Scientist: The target is an AraC effector-binding domain-containing protein from Clostridia: MKFTNRLRGGILLNPNIIKRDRLLIAGTCGNGSKTWDVWNAFEELSAEKPLGNTLSGHGYEVRMYEGERCIVYAGNVVSDRKVDSAYTLLELPPCRYASFEIYVSNGYESENNAMDEWLASNEEGYSEKLLNGKNYCVEYYDERFSGEESGAIVEIWIPIEKG

The starting nanobody, numbered sequentially rather than by an antibody scheme, is: EVQLVESGGGLVQPGGSLRLSCAASGRTSSILLLGWFRQAPGKGRELVASIKVLDDSTYYPDSVEGRFTISRDNAKRMVYLQMNSLRAEDTAVYYCAAIVKTRSLEFKTYWGQGTQVTVSS

Colleague: Every structure here is predicted, and every binding outcome is inferred from those structures rather than measured.

Scientist: What does p.Leu33Asp, in the binder's CDR1, do?

Colleague: It is expected to reduce affinity greatly. Leu33 rests against the target's Thr35, Trp36 and Trp39, whereas the aspartate candidate cannot be placed reliably on the target. Burying a short, charged side chain beside tryptophan rings is probably too costly. The starting design remains the parent, the one on which replacements are made.

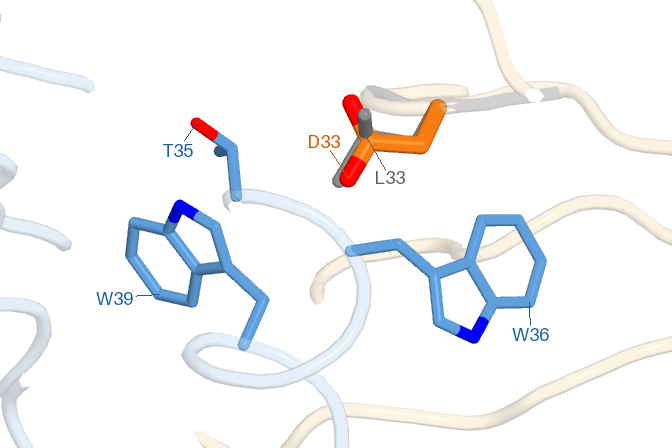
The p.Leu33Asp candidate is laid onto the parent's pose, with the old side chain gray, the new one orange, and target Thr35, Trp36 and Trp39 blue. Throughout, dashed lines are the polar contacts of just the one model drawn; some don't hold up in repeat predictions, and the text doesn't count them.

Scientist: How about p.Tyr59Met, in CDR2?

Colleague: The modelled interaction gets weaker, so tyrosine stays. Methionine lies against the target's Ser33 and Lys34, just as the ring does. Elsewhere, binder Phe107 gains contact with target Phe42, but binder Arg27 and Arg103 stop packing against target Glu148, and the Arg103 salt bridge breaks. Those losses may contribute, though nothing local explains the result.

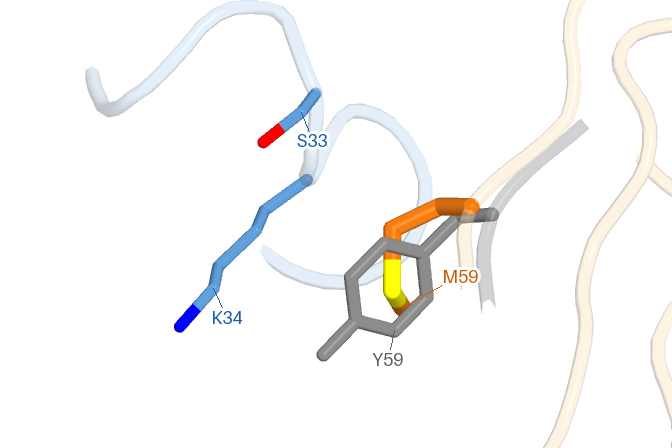
The p.Tyr59Met replacement is shown beside target Ser33 and Lys34.

Scientist: And p.Ser30Gly, in CDR1?

Colleague: This candidate is expected to be a stronger binder and becomes the parent. Serine only grazes the target's Phe145 and Ser146, while glycine makes a backbone-to-backbone hydrogen bond with Phe145. Glycine allows more backbone conformations, which may let the loop settle closer. The binder's CDR3 also gains: the Thr102 backbone hydrogen-bonds to target Ser146, Leu105 meets target Glu143, and Phe107 meets target Phe42. Meanwhile, target Glu148 loses its packing with binder Arg27 and its salt bridge with binder Arg103, so neither seems essential.

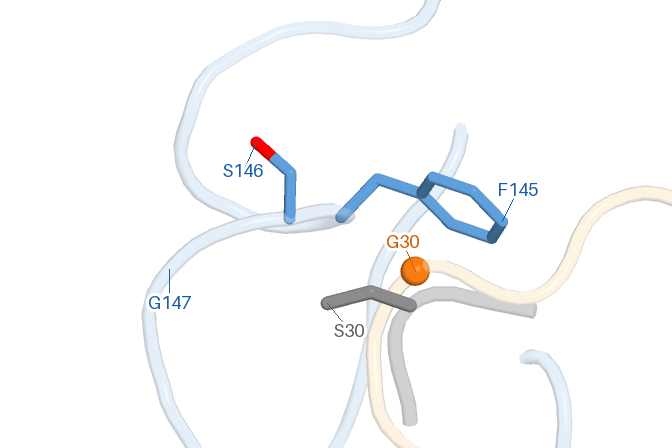
The p.Ser30Gly replacement appears with target Phe145, Ser146 and Gly147.

Scientist: What happens with p.Leu34Asn, in the same loop?

Colleague: Predicted affinity is about the same, and the parent is kept. Both side chains make only marginal contact with target Trp36, so the switch from hydrophobic to polar probably matters little to the interface.

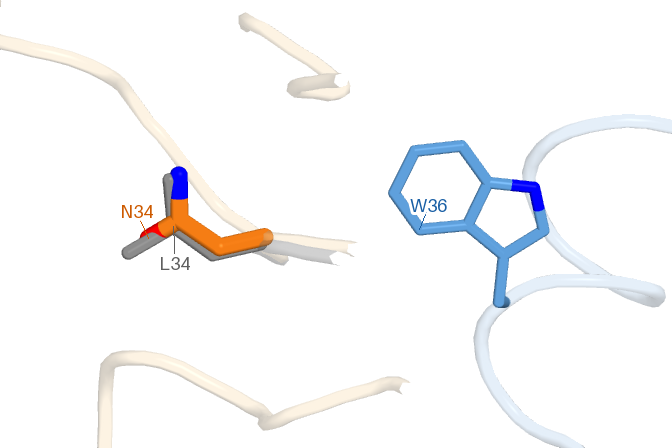
The p.Leu34Asn replacement is drawn with target Trp36.

Scientist: What about p.Phe107Ser, in CDR3?

Colleague: The modelled interaction gets much weaker. The parent's phenylalanine sits against the target's Trp39 and Phe42, and with serine no dependable bound arrangement emerges. Serine may be too small to cover that aromatic surface. The replacement is dropped.

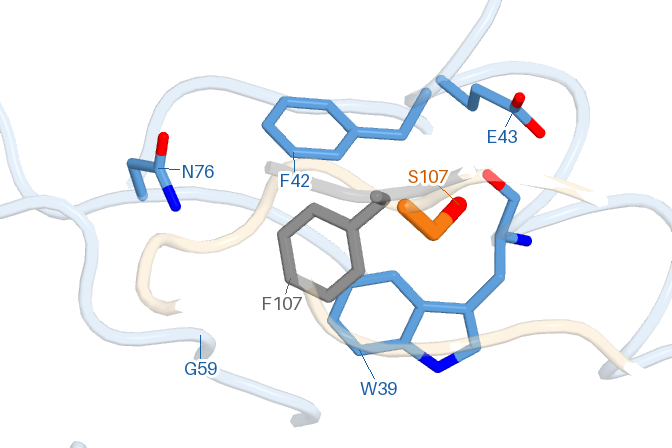
The p.Phe107Ser candidate is overlaid on the parent's pose, near target Trp39, Phe42, Glu43, Gly59 and Asn76.

Scientist: How does p.Ala97Gly, at the base of CDR3, fare?

Colleague: It is expected to leave affinity essentially unchanged, so alanine stays. Alanine's methyl group touches target Trp36, which glycine hardly reaches, and binder Leu47 also loses contact with that ring. These particular contacts appear dispensable.

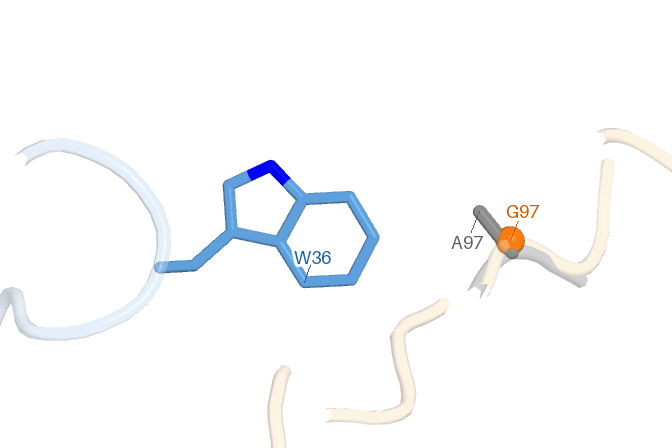
The p.Ala97Gly replacement is shown next to target Trp36.

Scientist: And p.Ala97Tyr, at the same position?

Colleague: That candidate is expected to be a far weaker binder and is set aside. Alanine fits against target Trp36, but tyrosine yields no trustworthy model of the complex. Since glycine is tolerated, the likely problem is space: a large ring here could crowd out the tryptophan.

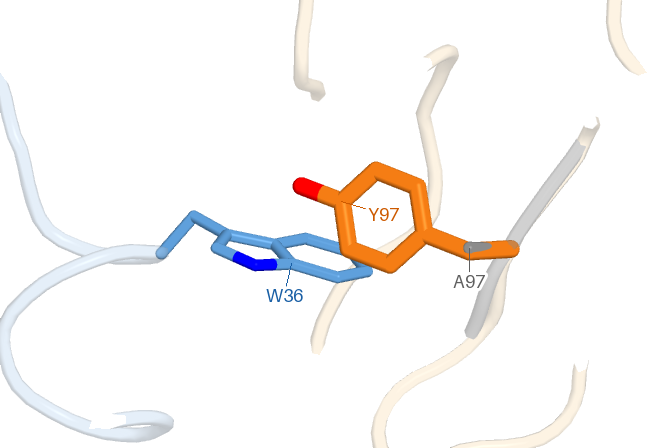
The p.Ala97Tyr candidate is superimposed on the parent's pose, beside target Trp36.

Scientist: What comes of p.Leu32Trp, in CDR1?

Colleague: It is expected to reduce affinity sharply, so leucine is retained. Leucine nestles among the target's Trp39, Tyr141 and Phe145, and tryptophan loses Tyr141 from that set. The hydrogen bond from binder Gly30 to target Phe145 disappears too, as do the contacts of binder Leu54 with target Glu139 and binder Lys101 with target Tyr141. The bulky indole probably pushes the neighbouring loops out of position.

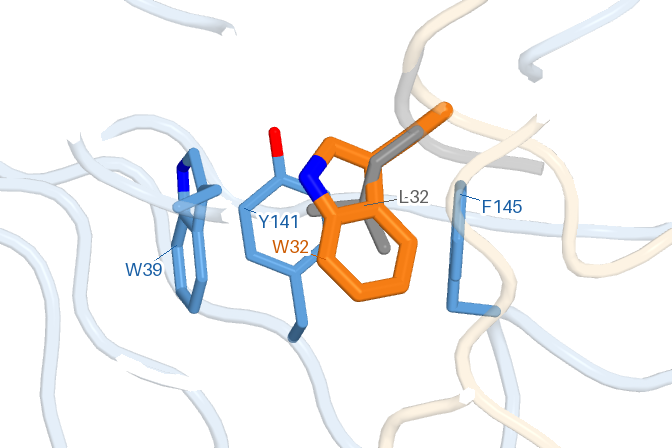
The p.Leu32Trp replacement appears among target Trp39, Tyr141 and Phe145.

Scientist: What does p.Arg103Lys do in CDR3?

Colleague: The modelled interaction gets stronger, and this becomes the parent, with Gly30 retained. Both side chains are positively charged and only brush the target's Ser146 and Gly147. The backbone hydrogen bond from binder Thr102 to target Ser146 is lost and nothing new appears, so the contacts do not explain the gain.

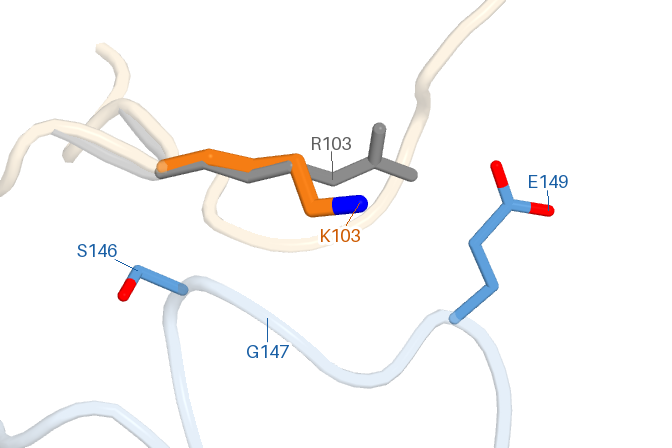
The p.Arg103Lys replacement is drawn with target Ser146, Gly147 and Glu149.

Scientist: And nearby, p.Lys101Leu?

Colleague: It is expected to enhance affinity and is carried forward. Lysine hydrogen-bonds to the backbone of target Gly57 and lies against His58, Tyr141, Phe145 and Ser146. Leucine gives up Gly57 and His58 but keeps the rest. An uncharged side chain plausibly suits these aromatic surroundings, since no charge has to be drawn out of water. New contacts elsewhere may help: binder Ser29, Arg77 and Leu105 reach target Glu148, Glu149 and His58, respectively.

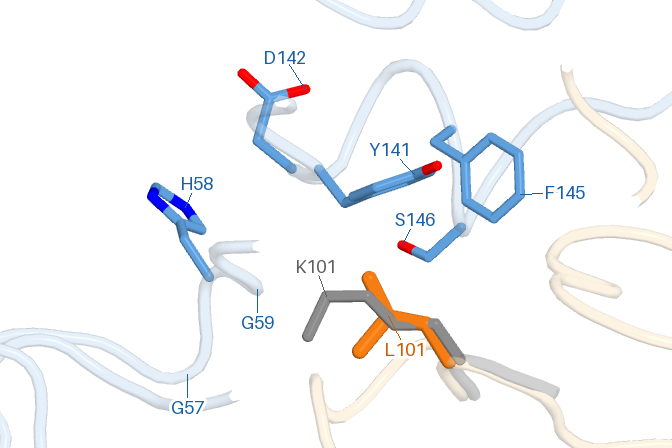
The p.Lys101Leu replacement is shown with target residues including Gly57, His58, Tyr141, Phe145 and Ser146.

Scientist: What if that position changes again, with p.Leu101Tyr?

Colleague: The modelled interaction holds about level, so leucine stays. Tyrosine keeps leucine's contacts with the target's Tyr141, Phe145 and Ser146, adds Asp142, and hydrogen-bonds to the backbones of Gly57 and Tyr141. However, binder Arg77 no longer packs against target Glu149, nor binder Leu105 against target His58. The gains and losses may cancel.

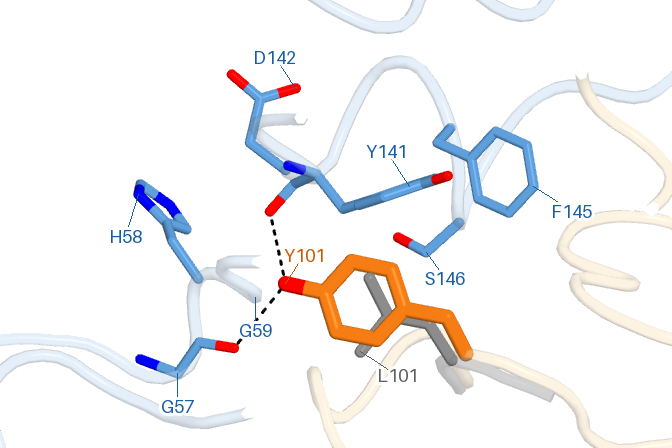
The p.Leu101Tyr replacement appears with target residues including Gly57, Tyr141, Asp142, Phe145 and Ser146.

Scientist: How about p.Ile31Leu, in CDR1?

Colleague: No real change in affinity is expected, and the parent stands. Either isomer only skims target Phe145, so moving the side chain's branch point probably has little to alter.

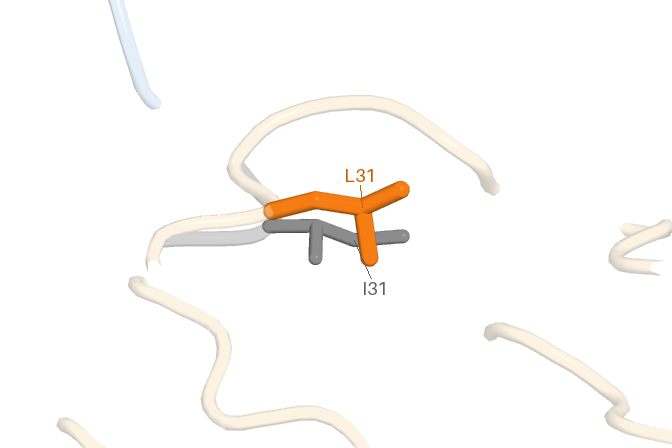
The p.Ile31Leu replacement is shown with no target residue near enough to draw.

Scientist: What is the result of p.Leu33Arg, also in CDR1?

Colleague: This is expected to be a weaker binder, so it is not adopted. Arginine keeps leucine's contacts with the target's Thr35 and Trp36 but loses Trp39. It forms a salt bridge with target Glu61, yet also approaches the positive charge of target Arg63. Binder Leu54 trades target Glu139 for Ile102, and binder Arg77 and Ile99 lose their packing with target Glu149 and Asn40, respectively. Together with the aspartate result, this suggests that hydrophobic packing serves the position better than either charge.

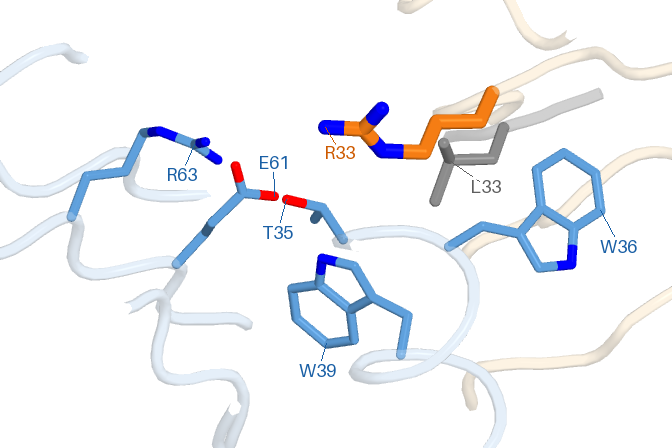
The p.Leu33Arg replacement is drawn with target Thr35, Trp36, Trp39, Glu61 and Arg63.

Scientist: Back in CDR3, what about p.Phe107Asn?

Colleague: Predicted affinity stays much the same, and phenylalanine is kept. The ring contacts the target's Trp39, Phe42 and Gly59, whereas asparagine lies against Trp39 and Glu43 and hydrogen-bonds to the Trp39 backbone. Binder Arg77 and Leu105 lose their packing with target Glu149 and His58. Asparagine may have enough reach to compensate where serine does not, although the serine candidate comes from an earlier parent.

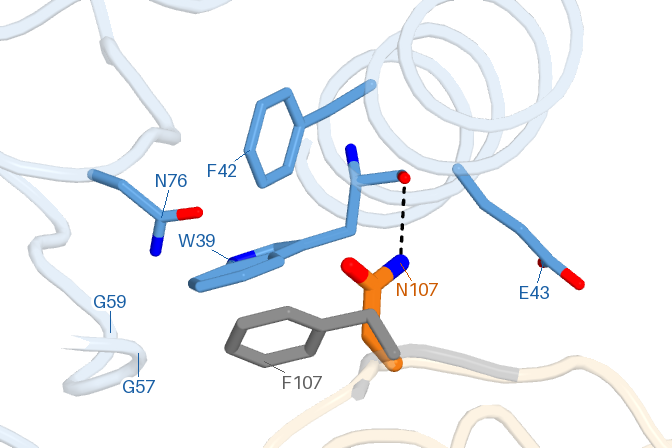
The p.Phe107Asn replacement is shown with target residues including Trp39, Phe42, Glu43 and Gly59.

Scientist: And p.Phe107Arg?

Colleague: It is expected to bind about as well as the parent, which stays. Arginine preserves the contacts with the target's Trp39 and Phe42, exchanges Gly59 for Glu43, and hydrogen-bonds to Ser46. Its long side chain probably substitutes for the ring's surface. Binder Leu105 gains target Asp142, while binder Arg77 and Leu101 stop packing against target Glu149 and Ser146, and binder Thr109 loses its hydrogen bond to target Asn40.

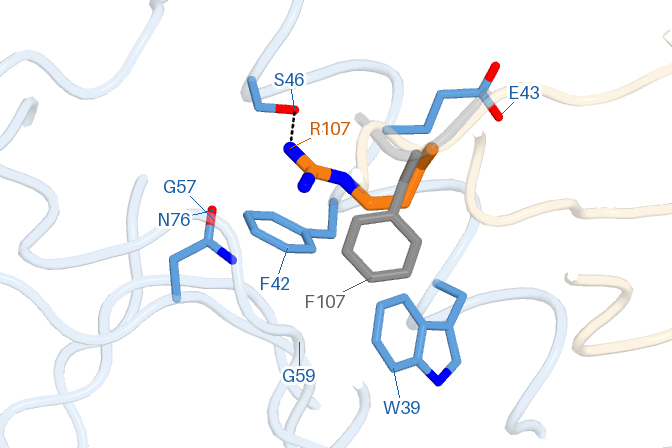
The p.Phe107Arg replacement appears with target residues including Trp39, Phe42, Glu43 and Ser46.

Scientist: Which design comes out best overall?

Colleague: The one carrying p.Ser30Gly, p.Arg103Lys and p.Lys101Leu. It is expected to be a much stronger binder than the starting nanobody, and its interface is predicted with confidence. Its sequence is: EVQLVESGGGLVQPGGSLRLSCAASGRTSGILLLGWFRQAPGKGRELVASIKVLDDSTYYPDSVEGRFTISRDNAKRMVYLQMNSLRAEDTAVYYCAAIVLTKSLEFKTYWGQGTQVTVSS

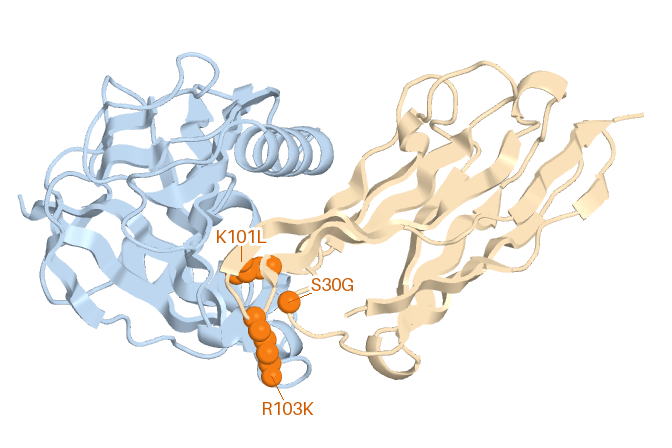
The whole final complex is shown with the target pale blue, the binder pale orange, and the side chains that differ from the start as orange spheres.

Scientist: So what does this target want from a binder?

Colleague: The predictions favor close-fitting, mostly hydrophobic cover for its aromatic residues. Target Trp36 is surrounded by binder Leu33, Phe37, Leu47, Ser50, Ala97, Ile99 and Thr109. Target Trp39 meets binder Leu32, Leu33, Ile99 and Phe107, while target Tyr141 and Phe145 meet binder Leu32 and Leu101. Salt bridges join binder Lys52 to target Glu61 and Glu139, and binder Arg77 to target Glu149, though no candidate replaces either binder residue.

On the binder, the predictions favor leucine at 32 and 33, a small residue at 97, and uncharged leucine or tyrosine at 101. Position 107 accepts phenylalanine, asparagine or arginine, all of which reach target Trp39. Glycine is preferred at 30, probably for its backbone hydrogen bond, and lysine at 103, for unclear reasons. The replacements to avoid are a charge at 33, a bulky ring at 32 or 97, serine at 107 and methionine at 59. An added hydrogen bond or salt bridge is not by itself enough to raise predicted affinity when existing packing is lost.